Fitting a minibinder to a greasy patch with a charged rim

The site on this DUF2958 domain-containing protein from Alphaproteobacteria posed a mixed chemical problem. Tryptophan, leucine, isoleucine and tyrosine lay across a helix and a neighbouring strand, with acidic residues and arginines around them. A binder had to cover the greasy surface while accommodating the nearby charges.

Target sequence: MLLSFELRTALRRNADLSRQRERDHYPVVKFFTPDASATWLFTELAPDGDTLFGLCDLGHGTPELGYASLGEIQALRGPRLLLVELDRSFRATKPLSEYAIDAWRHRRIVA

The starting minibinder, 63 residues long: QEEEEEEWTEEEFEEWAERAMEVLAPFFRNYSERRARDFLRRLAERFSKRELKEFLAEVAAAQ

Predicted structure:
Amino acid sequence: MLLSFELRTALRRNADLSRQRERDHYPVVKFFTPDASATWLFTELAPDGDTLFGLCDLGHGTPELGYASLGEIQALRGPRLLLVELDRSFRATKPLSEYAIDAWRHRRIVA
Amino acid sequence: QEEEEEEWTEEEFEEWAERAMEVLAPFFRNYSERRARDFLRRLAERFSKRELKEFLAEVAAAQ
């Protein structure tokens, strides 16, 4: 299970705040593929419980800012059939916009 | 005529943003043009004009 109740609550709160006023949140979660090179940083979860907003790096040199599906991420398997994992050590040090700028310069998420 | 060099005029920002939308298009996912422009406005609140022009030039050259 990628998201605990506490993490879902934090992501949902950020989404509600962004609806009131545009905000540059610090990423709440980092996901990664243990047997490949994909990384995700998310700040928000929509009321549907599935639509995440953040920075998505599928390992092809084009980290993307936007929307992704939690269900699709949970269904992914790498070449060794390993599931996507939550990075339990991740602590954001800057807002999502700064991660995005850095990722676009380096063509990968550095987190 | 009293504009500071480090501050955007609205015309300057719109010209930069139009170029940025073209250069950064591959880096937005399921994101409307309006929301992408809002993101660019937030960047202008955090980074100087010089920093954003340099950033965009670097990304464009790498493509």
């Amino acid at each position: 299970m990628l998201l605990s109740f506490e993490l879902r609550t934090a992501l949902r709160r950020n989404a509600d705040l962004s609806r009131q006023r545009e905000r540059d949140h610090y990423p709440v979660v980092k996901f990664f593929t243990p047997d490949a090179s994909a990384t995700w940083l998310f700040t928000e979860l929509a009321p549907d419980g599935d639509t995440l907003f953040g920075l998505c790096d599928l390992g092809h040199g084009t980290p993307e800012l936007g929307y992704a599906s939690l269900g699709e991420i949970q269904a992914l398997r790498g070449p060794r059939l390993l599931l996507v994992e939550l990075d339990r050590s991740f602590r954001a040090t800057k807002p999502l916009s700064e991660y995005a700028i850095d990722a676009w310069r380096h063509r990968r998420i550095v987190a | 005529q009293e504009e500071e060099e480090e501050e955007w005029t609205e015309e300057e920002f719109e010209e930069w943003a139009e170029r940025a939308m073209e250069v950064l298009a591959p880096f937005f996912r399921n994101y409307s043009e309006r929301r992408a422009r809002d993101f660019l406005r937030r960047l202008a609140e955090r980074f100087s004009k010089r920093e954003l022009k340099e950033f965009l030039a670097e990304v464009a050259a790498a493509q």

Nobody measured binding here; all structures and outcomes were computed. At each step, a script made one or more swaps in the running best.

1. Q63I changed the binder's last residue, which only grazed target R107. The sequence containing it was predicted to bind more loosely and was dropped. Isoleucine made the same glancing contact, so the interface offered no clear explanation.

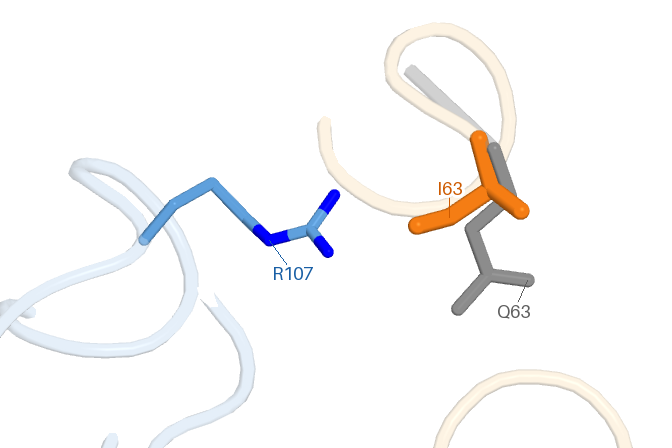
Q63I beside target R107, with the old side chain in gray, the new one in orange and the target's residues in blue. In every panel, a dashed line is a polar contact in that particular model; the description keeps to bonds found in a majority of the models.

2. F28I replaced a ring in the binder's first helix that rested against target L65 and W104. Following the swap, modelled binding was far weaker. I28 kept W104 but lost L65, and binder R29 lost its backbone-to-backbone hydrogen bonds with target L65 and Y67. Isoleucine branches close to the backbone and may have fitted this spot poorly.

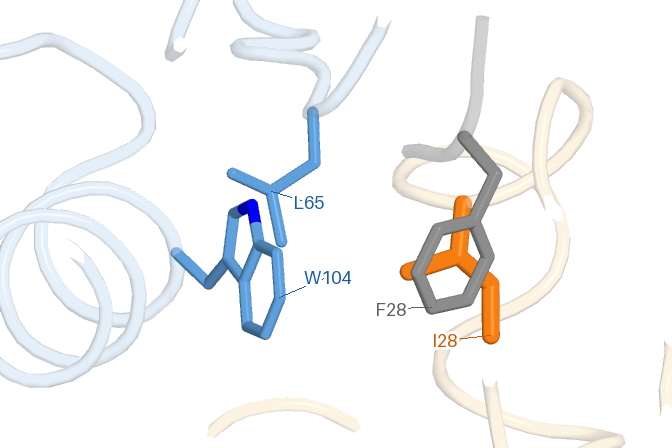
F28I with target L65 and W104.

3. R29H+V59D altered a loop arginine, which paired with target E64 and hydrogen-bonded to the strand's backbone, and a third-helix valine that brushed target W104 and R107. The pair appeared to impair predicted binding severely. The variant could not be placed reliably, leaving no contacts to show which swap mattered.

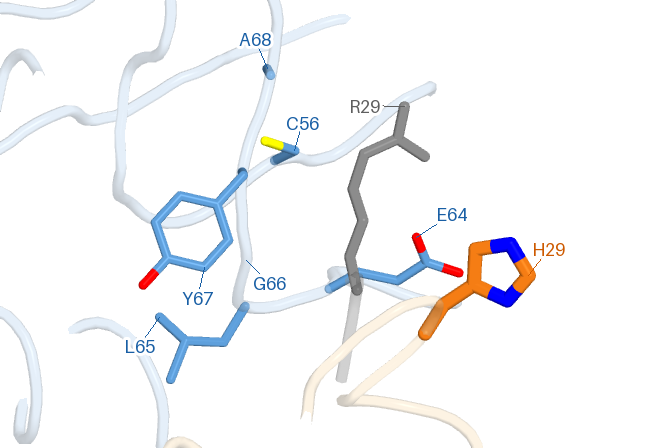
R29H near target C56 and the stretch from E64 to A68.

4. D38R reversed a negative charge in the second helix, close to target E22. The computed verdict was improved binding, and this became the running best. R38 lay against E22 and formed a salt bridge, so the gain probably came from replacing repulsion with attraction.

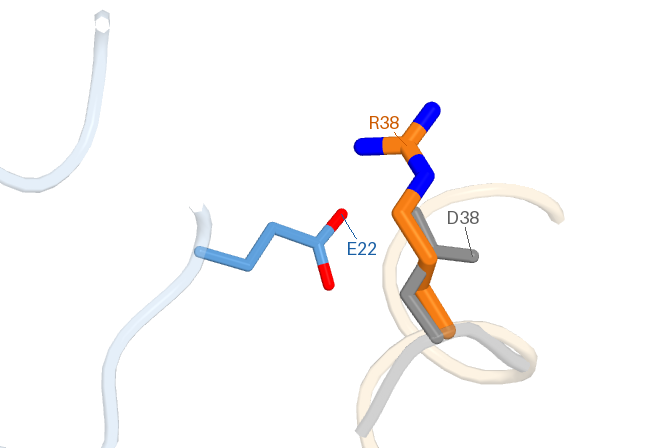
D38R beside target E22.

5. R46Y+F55D changed a second-helix arginine that bridged to target D24 and E98, and a third-helix ring lying on target I101, W104 and R105. This sequence was predicted to bind far more loosely. No dependable complex emerged, though losing salt bridges and putting a charge against greasy surface were both plausible costs.

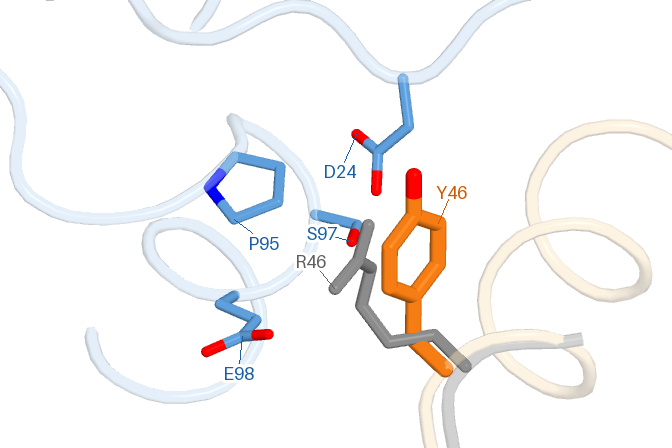
R46Y laid onto the earlier design's pose, with target D24, P95, S97 and E98.

6. F27D+N30L+R46Y combined the same arginine swap with changes to first-helix F27, nestled among target T62, P63, W104 and R107, and loop residue N30, hydrogen-bonded to the backbone of target Y67. Following these swaps, expected binding was much weaker. The binder's placement was again uncertain, and no single swap could be blamed.

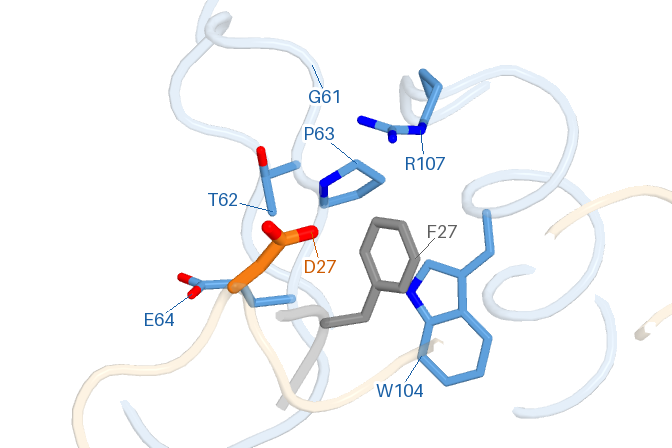
F27D laid onto the earlier design's pose, with target G61 to E64, W104 and R107.

7. N30W+F47Y enlarged that asparagine and added a hydroxyl to a loop ring touching target E98 and I101. In the model, the pair appeared to impair binding greatly. W30 leaned on target Y67, while binder R29 and Y31 lost contacts there, and Y47 kept only E98. The bulky tryptophan may have disturbed the loop, but it was not tested alone.

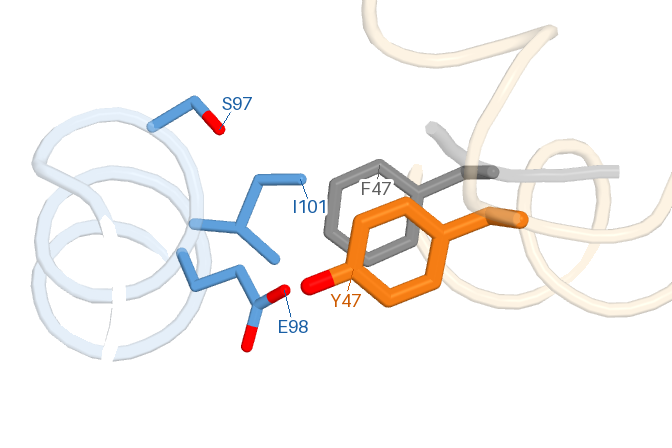
F47Y with target S97, E98 and I101.

8. F27K+F55M replaced rings in the first and third helices, both touching target W104. The predicted verdict was much worse binding. K27 retained W104 and the backbone bond to target L65 but lost T62, P63 and R107, while M55 no longer reached W104. Thinner coverage of the patch was a likely cause.

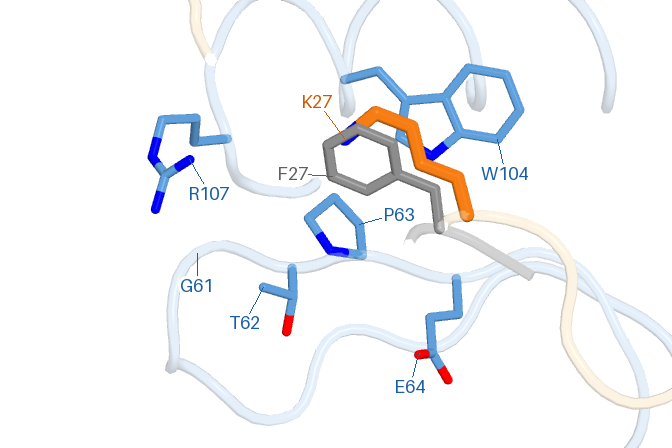
F27K among target G61 to E64, W104 and R107.

9. Y31W enlarged a loop residue resting on target F53, G66 and Y67. The resulting sequence bound more loosely in the prediction. W31 traded G66 for target L65, which binder F28 stopped touching, suggesting that the larger ring crowded its neighbour.

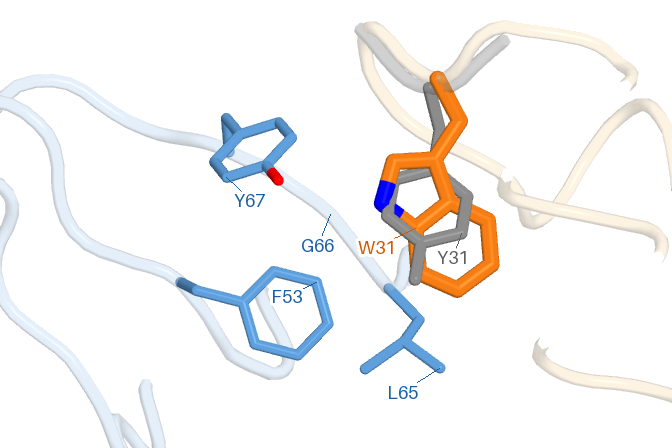
Y31W with target F53, L65, G66 and Y67.

10. F55I changed only the ring that lay on target I101, W104 and R105. Following it, computed binding was far weaker. Like methionine earlier, isoleucine held I101 and R105 but missed W104. Phenylalanine's reach to that tryptophan probably mattered.

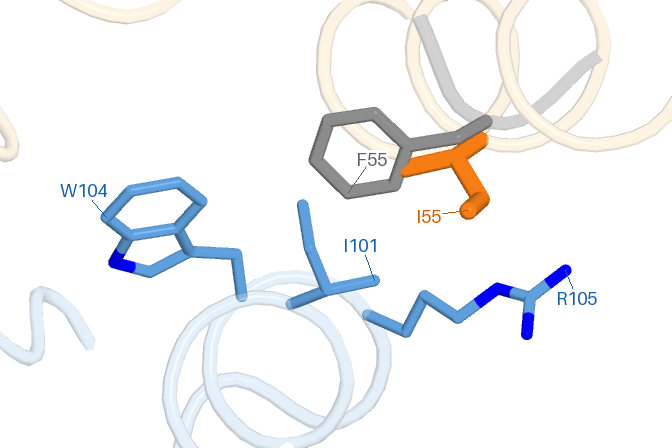
F55I against target I101, W104 and R105.

11. F28I+V59F revisited the ring on target L65 and W104 and enlarged a valine that skimmed target W104 and R105. The combination appeared to impair modelled binding sharply. It yielded no trustworthy arrangement to inspect, but the result agreed with that of F28I alone.

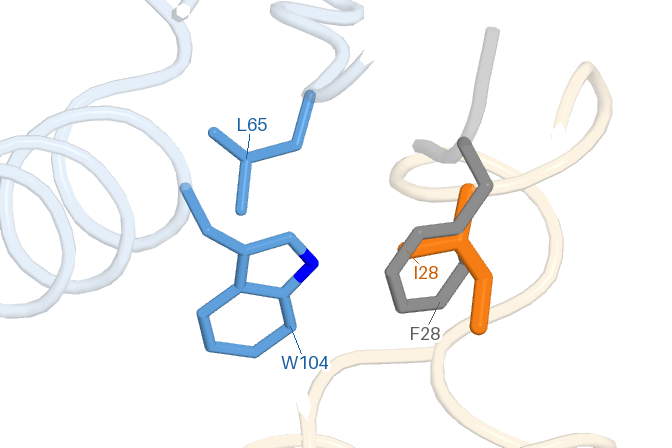
F28I, made alongside V59F, with target L65 and W104.

12. F28L+R35K+L43I changed that same ring and two second-helix residues, R35 against target Y67 and L43 against target I101. The computed verdict was improved binding, and all three joined D38R in the running best. L28 kept both L65 and W104, K35 hydrogen-bonded to Y67, and I43 stayed on I101. Binder F39 also gained target L96 and A100, although binder R29 lost some strand contacts. Leucine branches farther out than isoleucine, which may explain its fit at position 28, but the credit belonged to the trio.

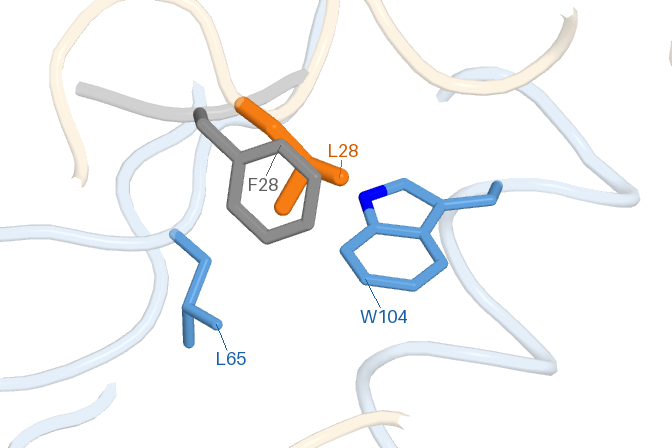
F28L with target L65 and W104.

13. Y31L+R42L replaced the loop tyrosine, now on target F53, L65, G66 and Y67, and a second-helix arginine touching target D24. The sequence containing both was predicted to bind more tightly and became the running best. L31 kept L65 through Y67, and L42 lay along target E22, R23 and D24. Binder K35 left Y67, reached F53 and took over the E22 salt bridge from binder R38. Together, the smaller side chains may have allowed a closer fit.

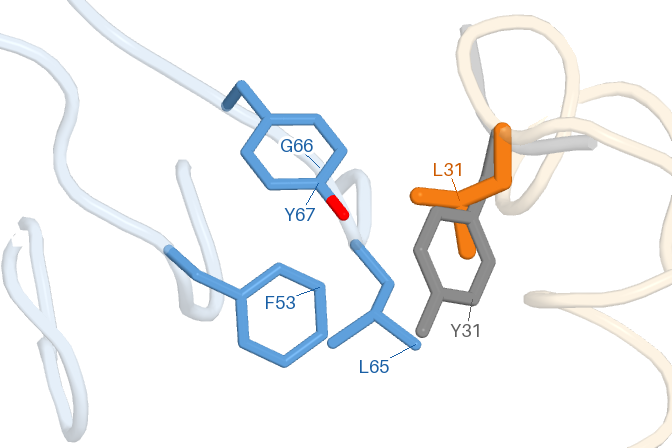
Y31L with target F53, L65, G66 and Y67.

14. L24V+F47Y shortened a first-helix leucine on target W104 and again modified the ring on target E98 and I101. Following these swaps, predicted binding was weaker. Both new residues kept the same partners, so the contacts did not explain the decline.

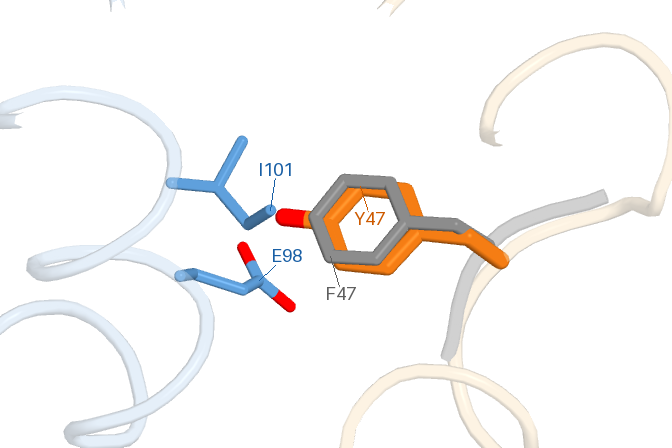
F47Y beside target E98 and I101.

15. F27Y+R46K+F47Y made conservative changes to the ring by target P63 and W104, the arginine bridging target D24 and E98, and the ring by target E98 and I101. They appeared to have essentially no effect on computed binding and were not carried forward. Y27 lost target R107 and K46 lost target P95, but the salt bridges and most ring contacts survived, probably enough to preserve the fit.

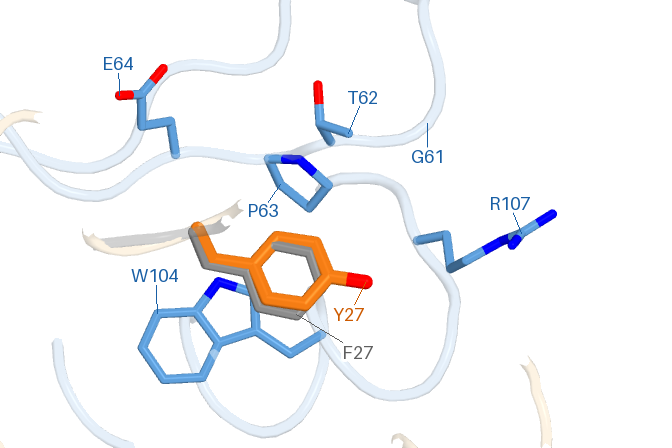
F27Y among target G61 to E64, W104 and R107.

16. K35M+F47M replaced the lysine that paired with target E22 and touched F53, along with the ring on target E98 and I101. The modelled verdict was worse binding. M35 merely grazed target Y67, and M47 kept only I101. Binder R38 recovered its bridge to E22, which apparently did not offset those losses.

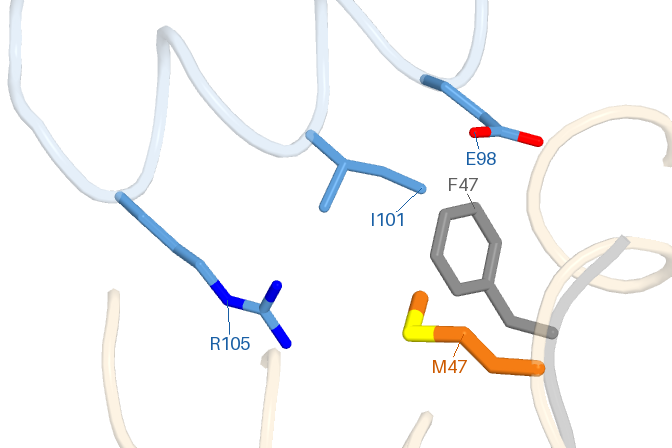
F47M with target E98, I101 and R105.

The best design overall came from step 13. It carried F28L+Y31L+R35K+D38R+R42L+L43I and was predicted to bind far better than the start, with a confidently modelled interface.

Final sequence: QEEEEEEWTEEEFEEWAERAMEVLAPFLRNLSERKARRFLRLIAERFSKRELKEFLAEVAAAQ

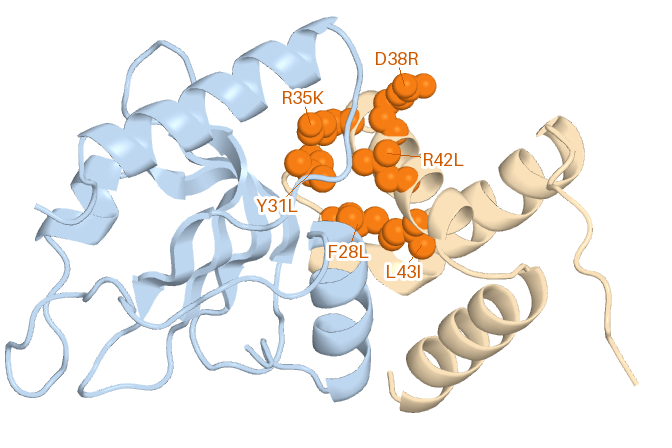
The whole final complex, with the target in pale blue, the binder in pale orange and side chains that differ from the start as orange spheres.

The predictions favored a broad hydrophobic cover over target L65, I101 and W104, supplied by binder L24, F27, L28, F39, I43, F47 and F55. The case for an aromatic ring was clearest at binder position 55. Rings also seemed to suit 27 and 47, where tyrosine was tolerated in one combination. Leucine fitted at 28, 31 and 42, though each arrived with other swaps.

Around that core, the predictions favored positive binder residues facing the target's acids: K35 and R38 near E22, R29 at E64, and arginine or possibly lysine at 46 between D24 and E98. Binder E58 likewise complemented target R105. The clearest things to avoid in the binder's interface were an acid at 38, isoleucine at 28 or 55, and tryptophan at 31. Those last swaps were all hydrophobic, which suggested that this target needed a matching shape as well as a greasy surface.